# Variants of a minibinder against a nuclear transport factor 2 family protein

The target is a nuclear transport factor 2 family protein from a Flavobacteriales bacterium.

Target sequence: MKNISLFIALILLFSCQSEVKVEIDTTDIDEKFAKNCLTVKSYLDDFVKESVDYDKYYNDTCLIRGTMISSEGPMNLDQRKSTHKDLWAKYDFSNSHTISFLPGVNQYSKEVDGSVRFYFDWTITNSENSKSITLPLYMSFDFDENGKFNYIQYFGDITAAFSSIE

Starting binder sequence: MSEAERWLADSFSLMIQEVRMASKIPGGMWNRENPDISEEESLRQMIKLLKFIIHQIQGLLGGFEEGRALKREAEELLAEVERKLREL

Modelled complex:
């Protein structure tokens, strides 16, 4: 292992030759996925409580992308925080379902990599008029090496849902 | 297709791939709160997810041939998963 090969060095090999050859970073992908699912659930619970410590969950360079075609690009963390504040001022969010996670596939390797996909029904209630709608969302969470979100993507008919309860 | 639409198409392609890989494993929809999810329930959840994916592709990319191709791919996988459920 040279100075840069990060990575696998965790690998048995500090140039003395008892090399431990391990998979990338010695991380068990199944354990990483399970831990990441717990992080996502904790985050979603805090979102429902409207009490998110963003530094706990988000890499400060995290990008967030929804399905709006007119979007010029992903949202950054400051925009995410601002959006959540505006939403919480007007809406209450809940879900009451057993949560099912899908192991994410890396776009390049085409193998599971510990990332998390999440399909569930959200209930959104307008606090001013008590109108409510339940819609399915698909969410994708990718993680940095410290277990924080570095990319989030979500899919669903969100604009239509908000319009329906105005 | 714009760059944003191309990016959406790539995202849907990846979602279809994720369901395809999960469908090859009994209980492939992992459920932390029910770690012994049955193959039947796992397939039912995949069916719901595939119908959702098809709906999103149609709404966002249905005007493009590439979107229609992705929709067909998802519909073929849906039929495969539905067949697996019936054969249980």
């Amino acid at each position: 292992m040279k100075n840069i090969s990060l990575f696998i060095a965790l690998i048995l090999l500090f140039s003395c030759q008892s090399e431990v050859k391990v998979e990338i970073d010695t991380t068990d992908i199944d354990e990483k996925f399970a831990k990441n699912c717990l992080t996502v659930k904790s985050y979603l619970d805090d979102f429902v409580k409207e009490s998110v410590d963003y530094d706990k969950y988000y890499n400060d360079t995290c990008l967030i992308r929804g399905t709006m075609i007119s979007s010029e690009g992903p949202m950054n963390l400051d925009q995410r925080k601002s959006t959540h504040k505006d939403l919480w001022a007007k809406y209450d969010f809940s879900n009451s379902h057993t949560i099912s996670f899908l192991p994410g596939v890396n776009q390049y390797s085409k193998e599971v990599d510990g990332s998390v996909r999440f399909y569930f029904d959200w209930t959104i209630t307008n606090s001013e008029n008590s109108k409510s709608i339940t819609l399915p969302l698909y969410m994708s969470f990718d993680f940095d090496e410290n277990g924080k979100f570095n990319y989030i993507q979500y899919f669903g008919d969100i604009t239509a849902a908000f319009s329906s309860i105005e | 297709m714009s760059e944003a639409e191309r990016w959406l198409a790539d995202s849907f392609s990846l979602m279809i791939q994720e369901v395809r890989m999960a469908s090859k494993i009994p209980g492939g929809m992992w459920n932390r709160e029910n770690p012994d999810i049955s193959e039947e329930e796992s397939l039912r959840q995949m069916i719901k997810l595939l119908k959702f994916i098809i709906h999103q592709i149609q709404g966002l990319l249905g005007g493009f041939e590439e979107g229609r191709a992705l929709k067909r791919e998802a519909e073929e996988l849906l039929a495969e998963v539905e067949r697996k459920l019936r054969e249980l």

All structures and effects on binding here are computational predictions, not measurements.

## Variant 1

Problem: With aspartate in place of Leu8 and lysine in place of Phe52, is the binder predicted to be better, worse or the same as the starting design, our first reference?

Solution: Far worse. In the reference, Leu8 in helix 1 touches target Ile69 and Phe155, while Phe52 in helix 2 nestles against target Tyr119, Pro136, Tyr138, Phe155 and Gly156. The variant cannot be placed reliably. Charges probably suit this hydrophobic surface poorly, though neither mutation is tested alone.

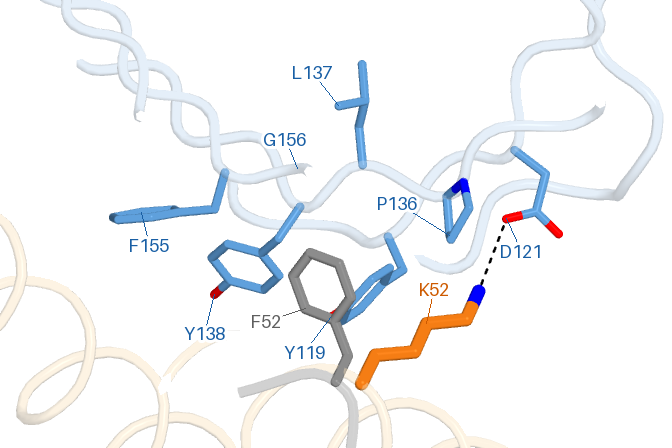
Lysine (new, orange) in place of Phe52 (old, gray), with target residues including Tyr119, Tyr138 and Phe155 in blue. In every panel, a dashed line is a polar contact in that particular model; the description keeps to bonds found in a majority of the models.

## Variant 2

Problem: Is binding expected to tighten with serine in place of Ala4 and methionine in place of Glu18, both in binder helix 1?

Solution: No; predicted binding is far weaker. Ala4 only grazes target Ile69, whereas Glu18 forms a salt bridge with target Arg117 and hydrogen bonds with target Tyr138 and the Val105 backbone. No dependable binding arrangement emerges. Methionine may fit that polar site badly, but serine could share the blame.

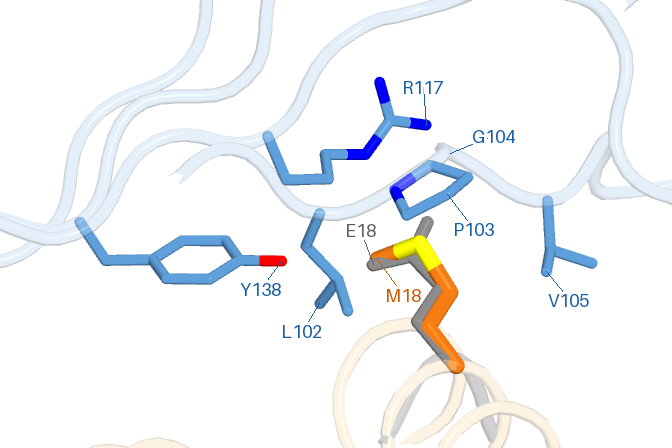
Methionine in place of Glu18, overlaid on the earlier pose near target Val105, Arg117 and Tyr138.

## Variant 3

Problem: Does lysine in place of Glu33, in the binder's loop, make a stronger predicted binder?

Solution: No, it is predicted to bind about as well. Glu33 skims target Lys41 and Thr98; lysine meets target Asp30, Phe33 and Ala34. The binder shifts and loses its hydrogen bonds to target Asp157, perhaps cancelling any gain.

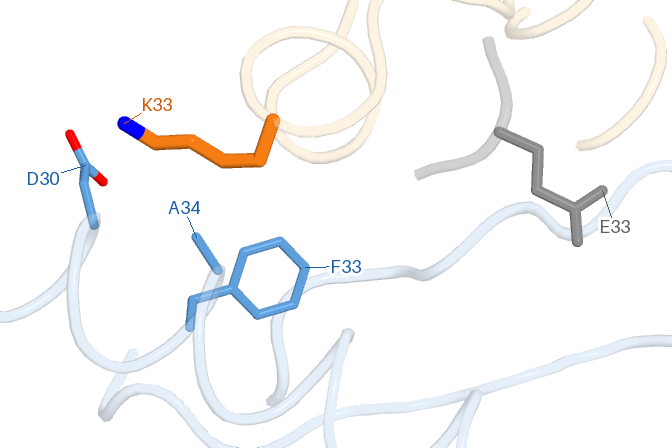
Lysine in place of Glu33 near target Asp30, Phe33 and Ala34, with the old binder overlaid on the new pose.

## Variant 4

Problem: Does aspartate in place of Glu33 push the binder's computed affinity up or down?

Solution: Neither direction, it seems. The shorter acid has no lasting target contact, but glutamate offers little to lose.

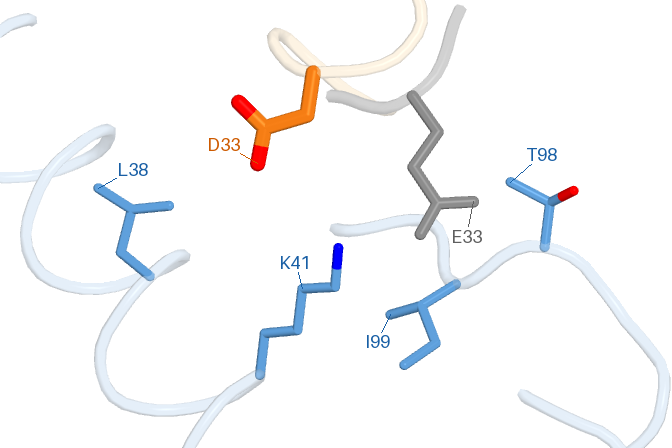
Aspartate in place of Glu33, near target Lys41 and Thr98.

## Variant 5

Problem: Could tyrosine in place of Trp30 and arginine in place of Lys51 cost the binder some predicted grip?

Solution: No, the modelled grip stays about as before. In the loop, tyrosine keeps the backbone hydrogen bond to target Phe101 but loses tryptophan's packing against that residue and target Cys37. Neighbouring loop residues gain contacts, possibly compensating. Position 51 in helix 2 makes no steady contact either way.

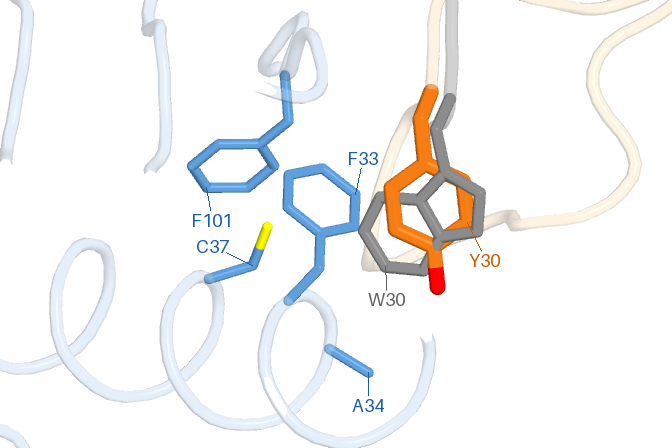
Tyrosine in place of Trp30, near target Cys37 and Phe101.

## Variant 6

Problem: Is tyrosine in place of Gln17, in binder helix 1, better, worse or the same for predicted binding?

Solution: Better. Glutamine has no stable partner, whereas tyrosine lies against target Val105 and Lys110. Covering their nonpolar atoms plausibly outweighs the lost hydrogen bond between binder Glu18 and target Tyr138. This variant becomes the reference.

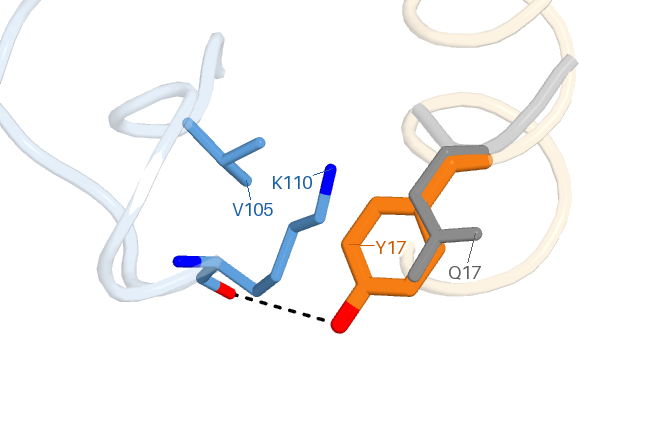
Tyrosine in place of Gln17, near target Val105 and Lys110.

## Variant 7

Problem: Is the binder expected to hold more tightly with phenylalanine in place of Leu14, in helix 1?

Solution: No; predicted binding is weaker. Leucine touches target Gln107, and phenylalanine adds target Val105 and Asn106. However, binder Leu8 loses contact with target Phe155, suggesting that the bulkier ring disturbs how the helix sits.

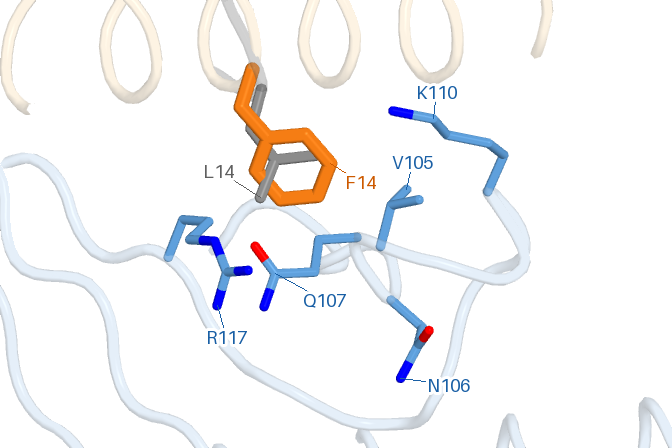
Phenylalanine in place of Leu14, near target Val105, Asn106 and Gln107.

## Variant 8

Problem: Do leucine in place of Tyr17 and aspartate in place of Glu18 make a stronger predicted binder?

Solution: No, computed binding is similar. Leucine retains target Val105 but lets go of target Lys110. Aspartate preserves the bonds to target Arg117 and the Val105 backbone and adds one to target Tyr138, so the changes may balance.

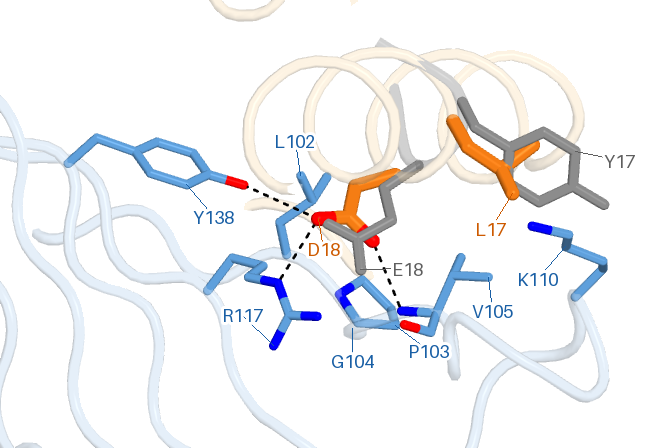
Leucine in place of Tyr17 and aspartate in place of Glu18, near target Val105, Lys110 and Arg117.

## Variant 9

Problem: Do tryptophan in place of Leu14 and valine in place of Met29 move the binder's predicted affinity up or down?

Solution: Down. Tryptophan reaches beyond target Gln107 to Val105 and Lys110, but binder Tyr17 loses target Lys110, and binder Leu8 again loses target Phe155. Valine gives up the loop methionine's faint contacts. Crowding at position 14 would fit Variant 7, although valine may contribute.

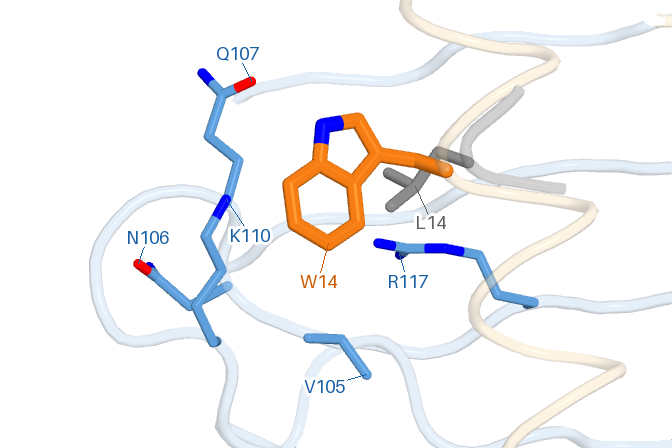
Tryptophan in place of Leu14, near target Val105, Gln107 and Lys110.

## Variant 10

Problem: Could threonine in place of Glu18 loosen the binder's modelled grip?

Solution: No, the predicted grip is essentially unchanged. Threonine still touches target Arg117, without the salt bridge or the hydrogen bond to target Val105. Those bonds appear dispensable, at least with binder Tyr17 present.

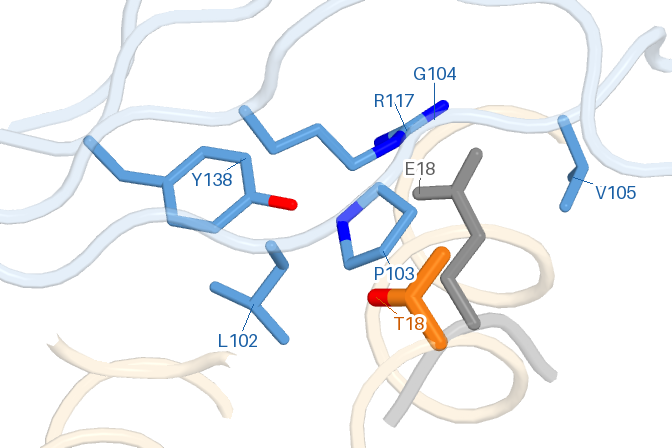
Threonine in place of Glu18, near target Val105 and Arg117.

## Variant 11

Problem: With phenylalanine in place of Ala4 and tyrosine in place of Trp30, is the binder predicted to be better, worse or the same?

Solution: Better. Position 4 trades contact with target Ile69 for a light brush with target Arg65 and Gly66. Nearby, binder Glu3 gains a salt bridge to target Arg65, and binder Trp7 gains packing against target Gly66 and Phe155. Position 30 keeps its backbone bond while its packing moves from target Phe33 to Phe101. Neither mutation is isolated, and both enter the reference.

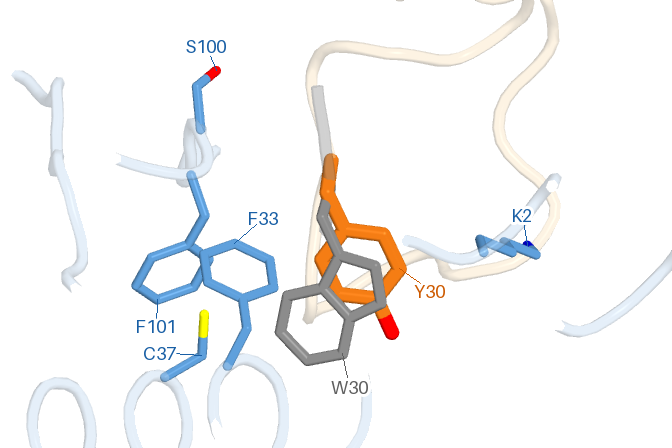
Tyrosine in place of Trp30, near target Phe33, Cys37 and Phe101.

## Variant 12

Problem: Is the binder expected to bind more tightly with serine in place of Ile25 and methionine in place of Phe52?

Solution: No; computed binding is weaker. Loop position 25 has no steady contact in either form. Methionine keeps target Tyr119 and Tyr138 but loses Pro136, Phe155 and Gly156, so the missing ring is the likelier cause.

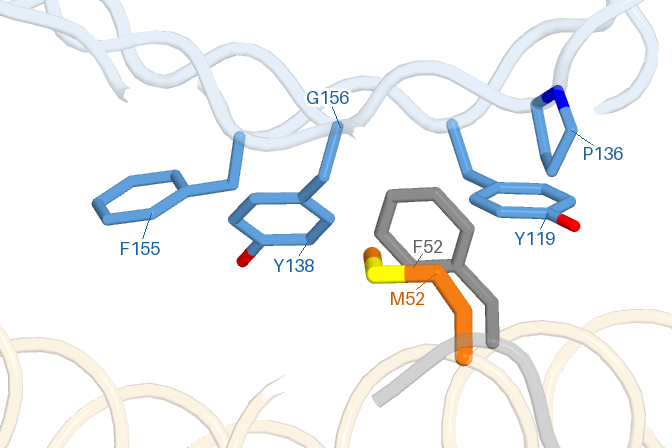
Methionine in place of Phe52, near target Tyr119, Tyr138 and Phe155.

## Variant 13

Problem: Does arginine in place of Met21, in helix 1, give a stronger predicted binder?

Solution: No, it is expected to bind about as well. Arginine reaches target Val112, where methionine has no lasting contact, but binder Leu14 loses target Val105, perhaps an even trade.

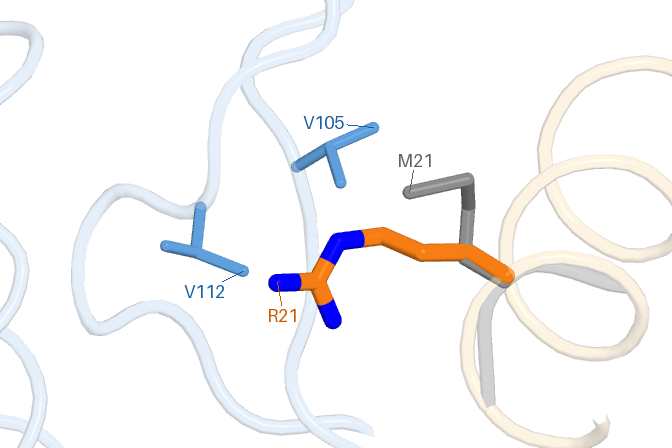
Arginine in place of Met21, near target Val105 and Val112.

## Variant 14

Problem: Do aspartate in place of Pro35 and tryptophan in place of Phe52 raise or lower the binder's computed affinity?

Solution: Neither, it seems. Tryptophan keeps phenylalanine's partners except target Gly156, suggesting that another aromatic ring can serve here. Loop position 35 loses only a glancing contact with target Lys2.

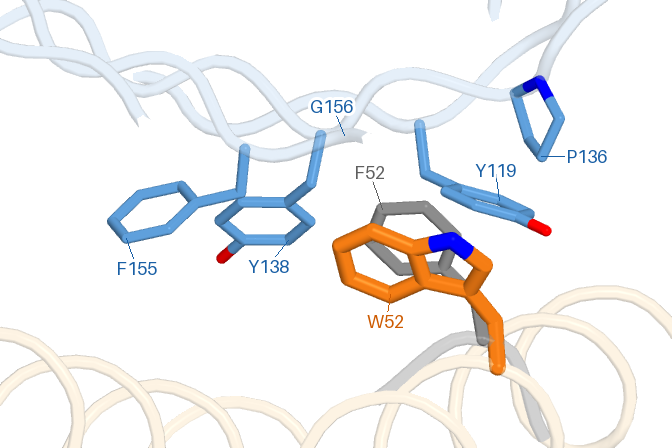
Tryptophan in place of Phe52, near target Tyr119, Pro136, Tyr138 and Phe155.

## Variant 15

Problem: Could arginine in place of Met21 and isoleucine in place of Arg32 cost the binder some predicted grip?

Solution: No, the modelled grip tightens. Arg21 again meets target Val112. In the loop, Arg32 touches only target Phe101, while isoleucine adds target Cys37, Leu38 and Lys41. Since Arg21 alone changes little, isoleucine's hydrophobic packing probably supplies the gain. Both mutations are kept.

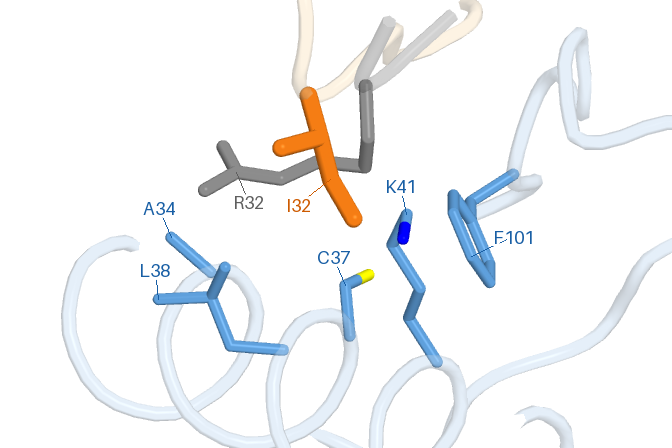
Isoleucine in place of Arg32, near target Cys37, Leu38, Lys41 and Phe101.

## What the predictions favor

Variant 15 is the best design, predicted to bind far better than the start. It carries Phe4, Tyr17, Arg21, Tyr30 and Ile32.

Final binder sequence: MSEFERWLADSFSLMIYEVRRASKIPGGMYNIENPDISEEESLRQMIKLLKFIIHQIQGLLGGFEEGRALKREAEELLAEVERKLREL

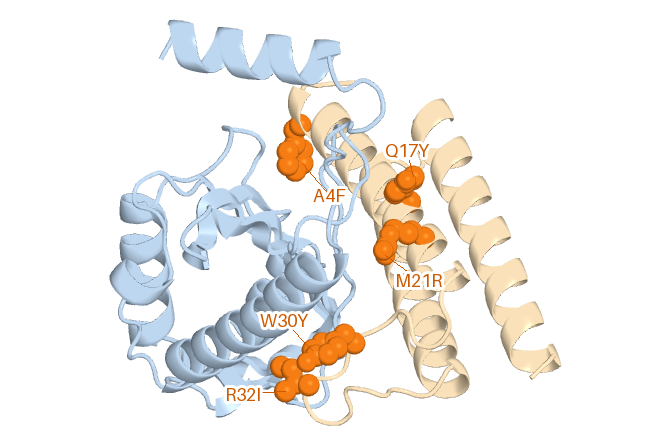
The final complex, with the target pale blue, the binder pale orange and side chains that differ from the start as orange spheres.

The predictions favor a hydrophobic core, with binder Trp7, Leu8, Phe12, Met15, Leu49 and an aromatic residue at 52 covering the target's strands around Tyr119, Tyr138 and Phe155. Polar links border it, joining binder Glu3 to target Arg65, binder Ser11 to target Gln153, and binder His55 and Gln56 to target Asp157.

Beside the target's Val105 loop, the binder does well with leucine at 14, tyrosine at 17 and a polar residue at 18, whether glutamate or threonine. Leucine at 17 paired with aspartate at 18 also serves. In the binder's own loop, the models favor an aromatic residue at 30, bonded through its backbone to target Phe101, and isoleucine at 32 against the target's helix.

The mutations to avoid are bulky rings at binder position 14 and, on the evidence of paired changes only, charges at 8 and 52, methionine at 52, and methionine at 18 together with serine at 4.